# Designing a minibinder against a DUF6817 domain-containing protein

The surface considered here is built mostly from helices, with a stretch of loop alongside, and it mixes aliphatic and aromatic side chains with polar and charged ones. It belongs to a DUF6817 domain-containing protein from Gammaproteobacteria, and the chain shown may be one domain of the full protein. The binder is a 72-residue miniprotein. Every structure and every change in binding described here is calculated from modelled interfaces, not measured.

Target sequence: MNSKFNKLSELGAGEFEHLNGSLINHLNSTYQLLEKWGASQELCDSGLYHAAYGTAGFEAQVVSLSQRNDIAKIIGKTAEEIVYLYCSCDRGFVFNNFNGNSAIKFRDRFTETEFELTHEQAQQFCELTVANELELAIDSVEFLKEHGQGLLNLFLKMKPLLSKPANETVKSVLGSVA

Starting binder: MRRLSRDEQLEAFKAFMAERAEERGNNGDARRLYRLAVLAFLWYRRGLLSEESFRRFLREQTDVSLDDLPFL

In silico complex, binder last:
Amino acid sequence: MNSKFNKLSELGAGEFEHLNGSLINHLNSTYQLLEKWGASQELCDSGLYHAAYGTAGFEAQVVSLSQRNDIAKIIGKTAEEIVYLYCSCDRGFVFNNFNGNSAIKFRDRFTETEFELTHEQAQQFCELTVANELELAIDSVEFLKEHGQGLLNLFLKMKPLLSKPANETVKSVLGSVA
Amino acid sequence: MRRLSRDEQLEAFKAFMAERAEERGNNGDARRLYRLAVLAFLWYRRGLLSEESFRRFLREQTDVSLDDLPFL
């Protein structure tokens, strides 16, 4: 059973009304956390748009997959490719197969194809994942209590792929749950 | 009767918000707010963000009144 990592893929926002306002604030805060860590502009913009096509844990799509060009015109092609990768992640597959070496075996849930991320993709994917989940943990004591240990275990495996500031934030936010 | 298509409304909104970003010097904060506003508009159009929430976002983050947008 892979419930620990599947629960990460099932995380969503709150009530629909609170979801809409709360989700916008979450996306903006994810951008700002990445910016604080010194991430590229493209990665920061991907944090802002990371739910555009829905995710495995939050299936509400802002746009359909046929509108990828429209998103690319707004945030740039590079940022849009990071957003697509993030949204396409089959989290159960990816995190259950992640063994802590720098190679990430990835499954695109939209096309049902498997491949290994390039090193650059792995760094971008991990940094974005950590920014997104830590922002939720910072904002919610209940989220931290329910998911903090699972997140810490996962993010320790990601450590070689994360920036130094990202790793320091992991320790600051999640160190108390250990 | 509506005169603008979905795509034309999006382009009109983008043009309006791009002008606001230029007024702020088109710096990093201005471009972030532009992109966030376009995302909020897409949610609003899908019915995933209420008109009240969208108006509040625009007023609080961008100083824009929804009533100043003739395509809506």

Each round makes substitutions in the baseline, the best design so far, and compares the variant with it. The starting binder is the first baseline, and it cannot be placed on the target with confidence.

## Round 1: Leu39→Trp/Leu48→Trp

With Leu39→Trp/Leu48→Trp, predicted binding is essentially unchanged. Binder position 39 lies in the second helix and position 48 in the loop after it. Tryptophan offers much more nonpolar surface than leucine, but that surface is useful only if it has somewhere to sit, and neither design settles into a reliable pose. The baseline stays as it is.

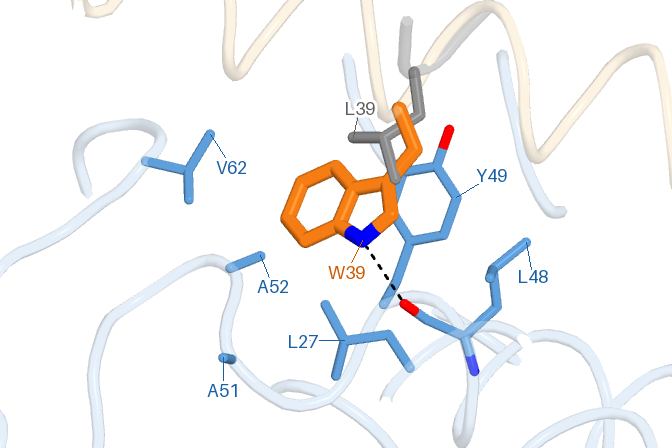
Leu39→Trp near target Leu27, Leu48, Tyr49 and Val62, with the old side chain in gray, the new one in orange and target residues in blue. Dashes in these pictures mark polar contacts in a single prediction; only those that persist from model to model count as bonds in the text.

## Round 2: Ala40→Tyr/Leu42→Val

The pair Ala40→Tyr/Leu42→Val is predicted to weaken binding. Both substitutions fall in the binder's second helix, where one adds a large aromatic ring and the other introduces a shorter, β-branched side chain that is generally less favorable in helices. With no dependable pose before or after, contacts cannot explain the loss. Neither substitution is kept.

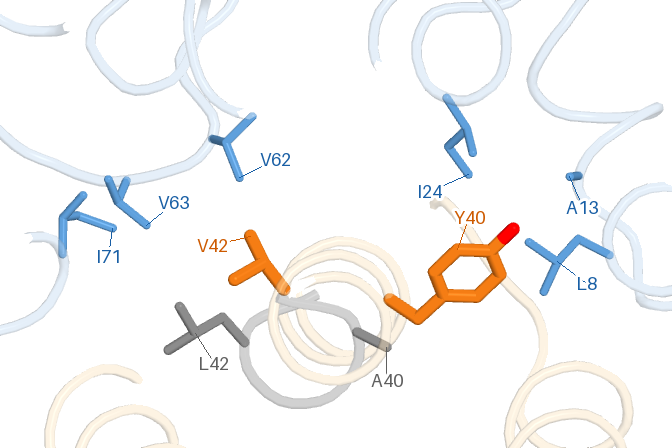
Leu42→Val and Ala40→Tyr, shown with target residues including Ile24, Val62, Val63 and Ile71.

## Round 3: Leu39→Lys/Leu49→Val

Predicted affinity is lower for Leu39→Lys/Leu49→Val. The variant puts a positive charge in the binder's second helix and shortens a nonpolar side chain in the following loop. Its placement remains uncertain, so the decline cannot be traced to any contact, and the starting design remains the baseline.

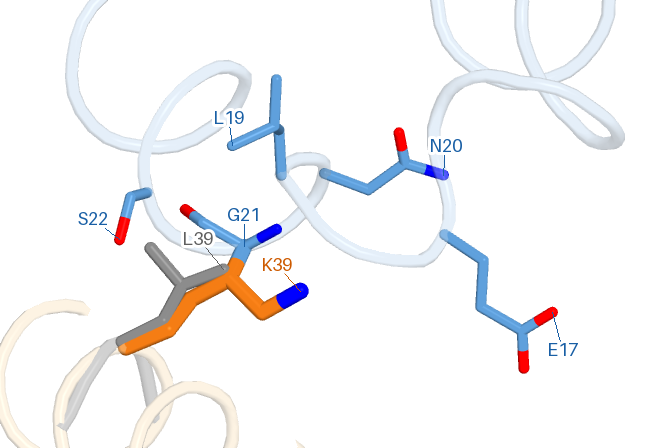
Leu39→Lys with target Glu17, Leu19, Asn20, Gly21 and Ser22, the old binder being superimposed on the new pose.

## Round 4: Leu49→Ala/Thr62→Val

Leu49→Ala/Thr62→Val is predicted to strengthen binding. The binder now takes a defined position, with its loop residue Ala49 resting against target Leu19. Binder Val62, in the third helix, makes no consistent contact with the target. Replacing threonine's hydroxyl with a methyl group might act through the binder's own fold, but the two substitutions are not tested separately, so neither can claim the gain. Both enter the new baseline.

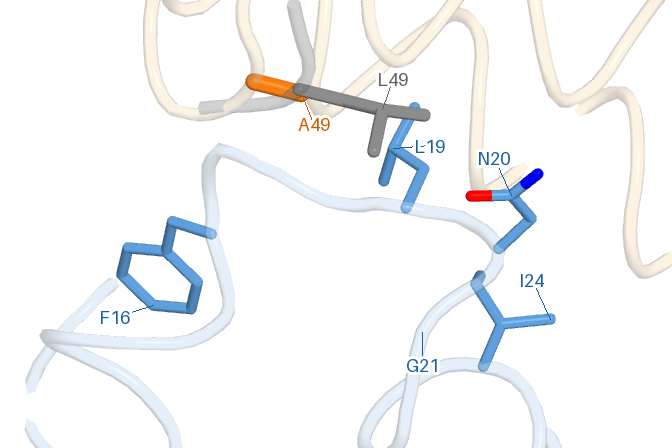
Leu49→Ala beside target Phe16, Leu19, Asn20, Gly21 and Ile24.

## Round 5: Tyr34→Met/Leu42→Glu

For Tyr34→Met/Leu42→Glu, predicted binding is much weaker. In the baseline's second helix, Tyr34 only grazes target Ile74, whereas Leu42 packs against target Val62 and Val63. The variant loses its defined pose. A carboxylate pressed against valines would give up water without gaining a polar partner, which makes Glu42 the likelier cause, although Met34 may contribute. The baseline is retained.

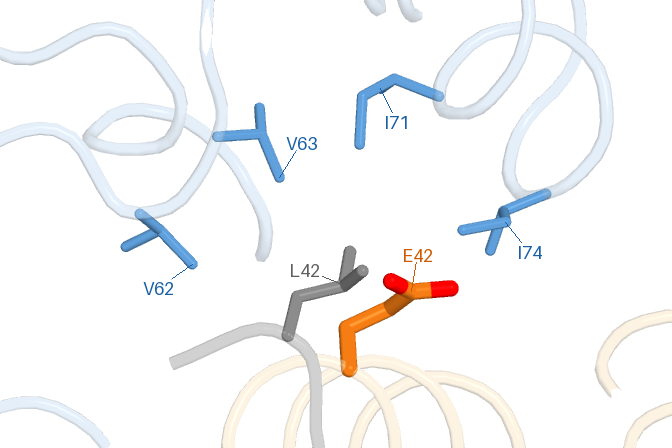
Leu42→Glu next to target Val62, Val63, Ile71 and Ile74.

## Round 6: Arg46→Met

On its own, Arg46→Met is predicted to be damaging. Binder Arg46, near the end of the second helix, brushes the target loop at Gln61, Val62, Val63, Ser64 and Gln67. With methionine there, the binder can no longer be placed reliably. A long, uncharged side chain may suit this partly polar edge poorly, but such light contacts do not fully account for the result. Methionine is not adopted.

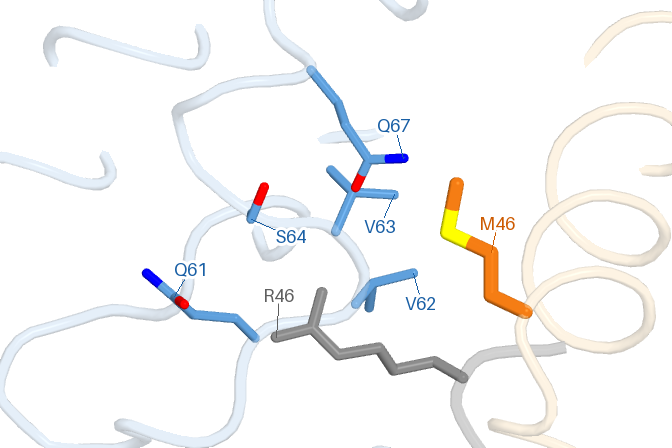
Arg46→Met alongside target Gln61, Val62, Val63, Ser64 and Gln67.

## Round 7: Arg32→Gln/Trp43→Arg

Predicted affinity is far lower with Arg32→Gln/Trp43→Arg. Both positions lie in the binder's second helix. Arg32 hydrogen-bonds to target Asn28 and lies against target Tyr31, while Trp43 occupies a hydrophobic patch formed by target Phe16, Leu19, Leu23, Leu27 and Val62. The variant has no well-defined pose. Putting a charged group in that patch is probably costly, and the shorter glutamine may also fail to reproduce the contacts of Arg32. The pair is discarded.

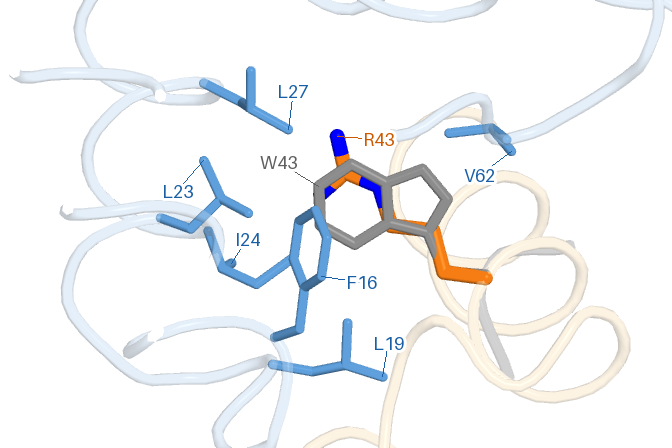
Trp43→Arg among target Phe16, Leu19, Leu23, Ile24, Leu27 and Val62, with the variant overlaid on the earlier design's pose.

## Round 8: Arg32→Glu/Ala49→Gly

The combination Arg32→Glu/Ala49→Gly is predicted to weaken binding. Glutamate reverses the charge at binder position 32 and cannot donate a side-chain hydrogen bond to target Asn28. Glycine removes the methyl group that meets target Leu19 and makes the binder's loop more flexible. Either change could explain why the pose becomes uncertain, and neither is carried forward.

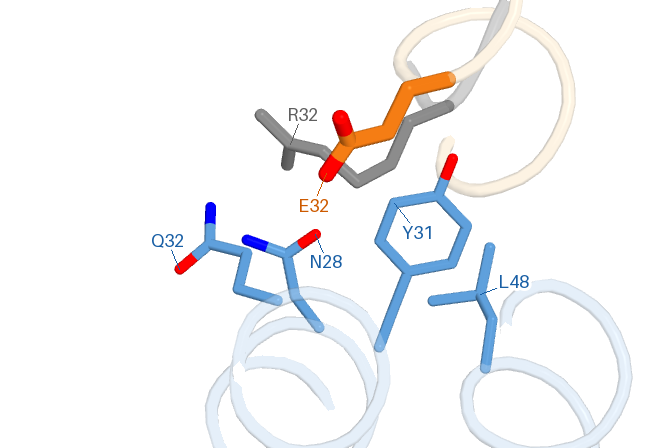
Arg32→Glu near target Asn28, Tyr31, Gln32 and Leu48.

## Round 9: Trp43→Arg/Leu48→Arg

Trp43→Arg/Leu48→Arg is predicted to be severely damaging. Binder Trp43 and Leu48 both pack against target Phe16, so the variant brings two positive charges to the same nonpolar region, and no reliable pose remains. Arg43 is common to this round and round 7, both with large losses. That suggests the patch accommodates charge poorly, although Arg43 is never tested alone. The baseline stands.

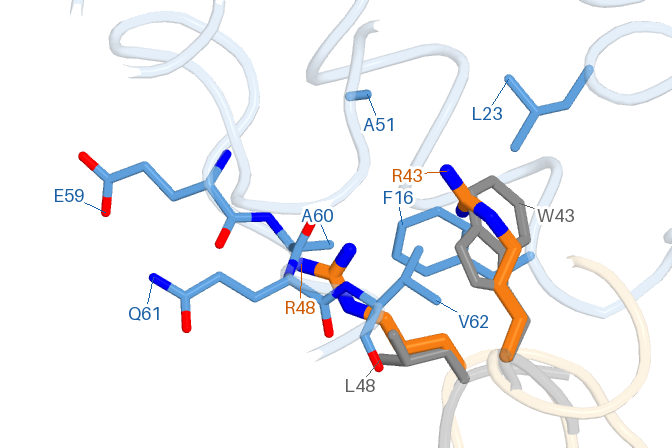
Trp43→Arg and Leu48→Arg with target residues including Phe16, Leu23, Gln61 and Val62, the variant being overlaid on the earlier design's pose.

## Round 10: Ala40→Glu

Predicted binding is much weaker after the single substitution Ala40→Glu. Binder Ala40, in the second helix, makes only glancing contact with target Leu19, yet replacing it leaves the binder without a dependable placement. A small residue can matter because of the room it leaves. Both glutamate here and tyrosine in round 2 are larger than alanine, so crowding is a plausible reason, perhaps compounded here by a charge next to leucine. Alanine stays.

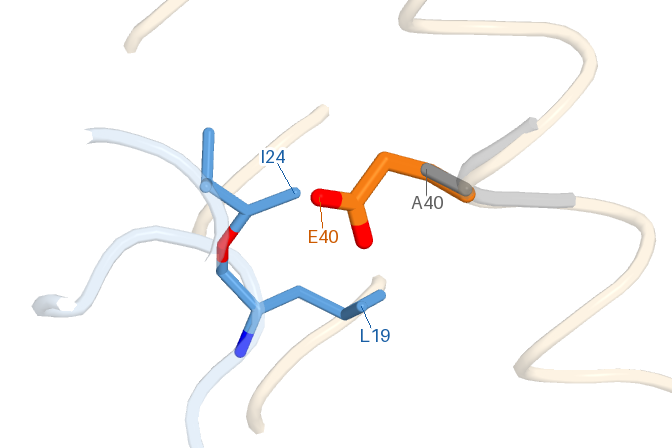
Ala40→Glu near target Leu19 and Ile24, with the variant superimposed on the earlier design's pose.

## Round 11: Arg35→Ala/Leu48→Met

With Arg35→Ala/Leu48→Met, predicted affinity is lower. Binder Arg35 reaches from the second helix to form a salt bridge with target Asp45, pack against that residue and target Ile75, and hydrogen-bond to the backbone of target Ile74. Alanine keeps only the hydrogen bond from the binder's backbone to target Tyr49, which needs no side chain. Meanwhile binder Met48 fails to maintain leucine's contact with target Phe16. Losing the arginine's network seems the larger cost, but the effects cannot be separated. The baseline is unchanged.

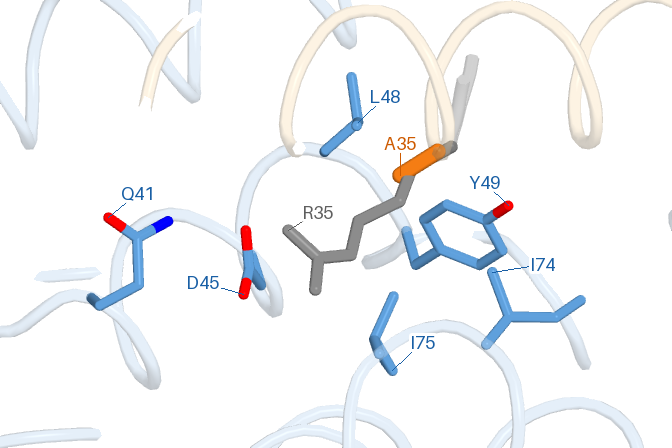
Arg35→Ala with target Gln41, Asp45, Leu48, Tyr49, Ile74 and Ile75.

## Round 12: Arg46→Ala/Ala49→Trp

Arg46→Ala/Ala49→Trp is predicted to strengthen binding greatly. Binder Ala46 packs against target Val62, replacing arginine's loose contacts along the loop. Binder Trp49 lies across target Asn20, Gly21 and Ile24, where alanine had reached Leu19. Because glycine has no side chain, it can leave a flat area on a helix that suits a broad indole ring.

The rest of the interface shifts too. Binder Lys14 gains contact with target Ile74 and binder Leu39 with target Leu48, while binder Asp7 comes close to target Asp70, a potentially repulsive pairing. Binder Leu36, Leu42 and Trp43 lose their contacts with target Ile24, Val62 and Phe16, respectively. The gain may therefore reflect a reseating of the binder, and it belongs to the pair of substitutions. Both join the baseline.

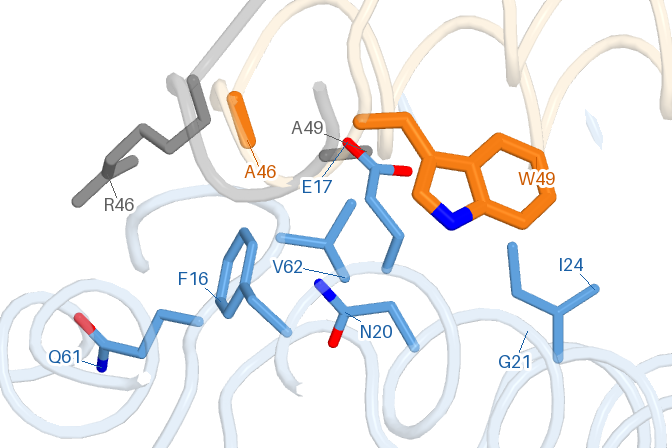
Arg46→Ala and Ala49→Trp with target residues including Asn20, Gly21, Ile24 and Val62.

## Round 13: Trp43→Phe

Predicted affinity is much higher with Trp43→Phe alone. Binder Phe43 packs against the same target residues as tryptophan does in the current baseline: Asn20, Leu23, Ile24, Leu27 and Val62. The differences appear around it, as binder Leu36 regains target Ile24, binder Leu39 reaches target Leu27 and binder Leu48 meets target Asn20. The smaller ring probably lets the helix sit more closely while keeping the patch covered by nonpolar atoms. This variant becomes the baseline.

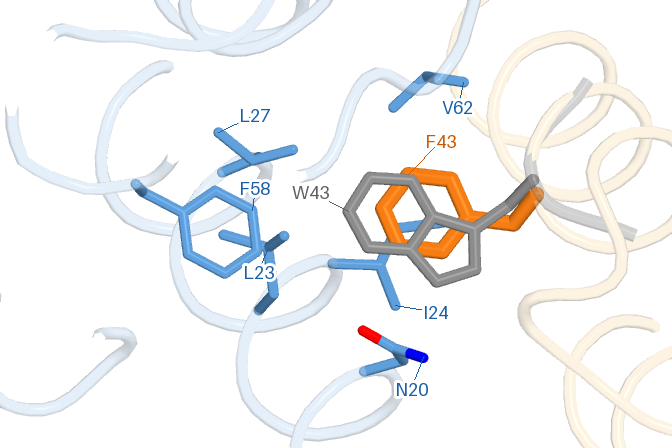
Trp43→Phe among target Asn20, Leu23, Ile24, Leu27, Phe58 and Val62.

## Round 14: Arg31→Lys/Phe57→His

Arg31→Lys/Phe57→His is predicted to be tolerated, with no clear gain or loss. In the binder's second helix, Lys31 keeps the positive charge but not arginine's steady contact with target Gln41. In the third helix, His57 packs against target Ile24 as phenylalanine does. Binder Leu36 also loses contact with target Leu48. These positions appear to allow some conservative variation, but the baseline keeps Arg31 and Phe57.

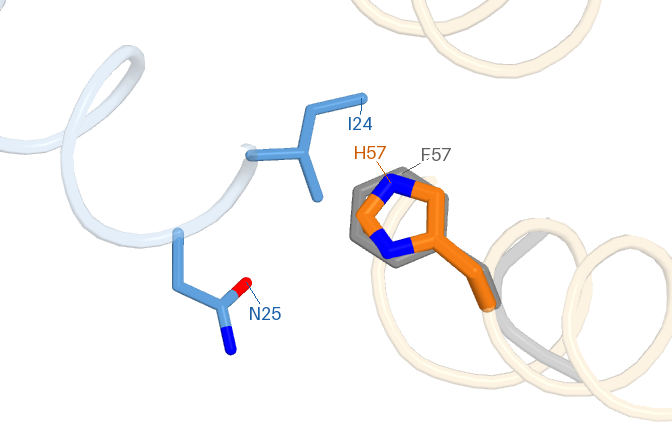
Phe57→His beside target Ile24 and Asn25.

## Round 15: Leu39→Gly

The substitution Leu39→Gly is predicted to weaken binding sharply. Binder Leu39 packs against target Ile24, Leu27, Leu48 and Tyr49, and its backbone hydrogen-bonds to that tyrosine. With glycine, the pose is no longer well defined. Removing the side chain probably leaves a cavity in the middle of the interface, and glycine's flexibility may also loosen the second helix. Leucine is retained.

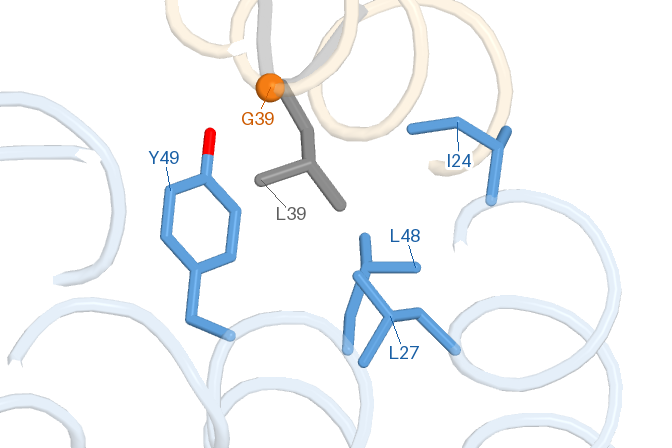
Leu39→Gly with target Ile24, Leu27, Leu48 and Tyr49.

## The resulting design

The best design overall is the one from round 13, which differs from the start by Trp43→Phe/Arg46→Ala/Leu49→Trp/Thr62→Val. Its predicted binding is far stronger than that of the starting binder, and its interface is modelled with confidence.

Final binder: MRRLSRDEQLEAFKAFMAERAEERGNNGDARRLYRLAVLAFLFYRAGLWSEESFRRFLREQVDVSLDDLPFL

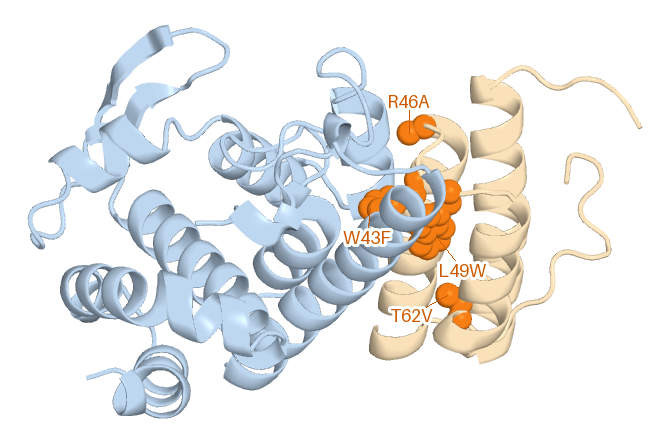
The whole final complex, with the target in pale blue, the binder in pale orange and the side chains that differ from the start as orange spheres.

## What this target asks of a binder

The predictions favor a helix that presents well-fitted nonpolar side chains to target Leu23, Ile24, Leu27, Leu48, Tyr49, Val62 and Val63. Binder Leu39 and Phe43 are central, supported by Leu36 and Leu42, with Val38 against target Ile74. Fit appears to matter more than bulk, since phenylalanine outperforms tryptophan at position 43. Alanine is favored at position 40, and Ala46 is favored together with Trp49, whose ring covers target Gly21. Binder Leu48 adds contact with target Phe16 and Asn20.

Polar contacts frame this center. Binder Arg35 pairs with target Asp45 and Arg32 hydrogen-bonds to target Asn28, and variants replacing either fare worse, though always with a second substitution. Binder Ser50 and Ser53 hydrogen-bond to target Glu17, but their contribution is untested, as is the cost of binder Asp7 lying near target Asp70.

The predictions argue against glycine at binder position 39, glutamate at 40 and methionine at 46, each tested alone. On the evidence of paired substitutions, they also disfavor charged side chains at binder positions 42, 43 and 48, which face the target's nonpolar surface.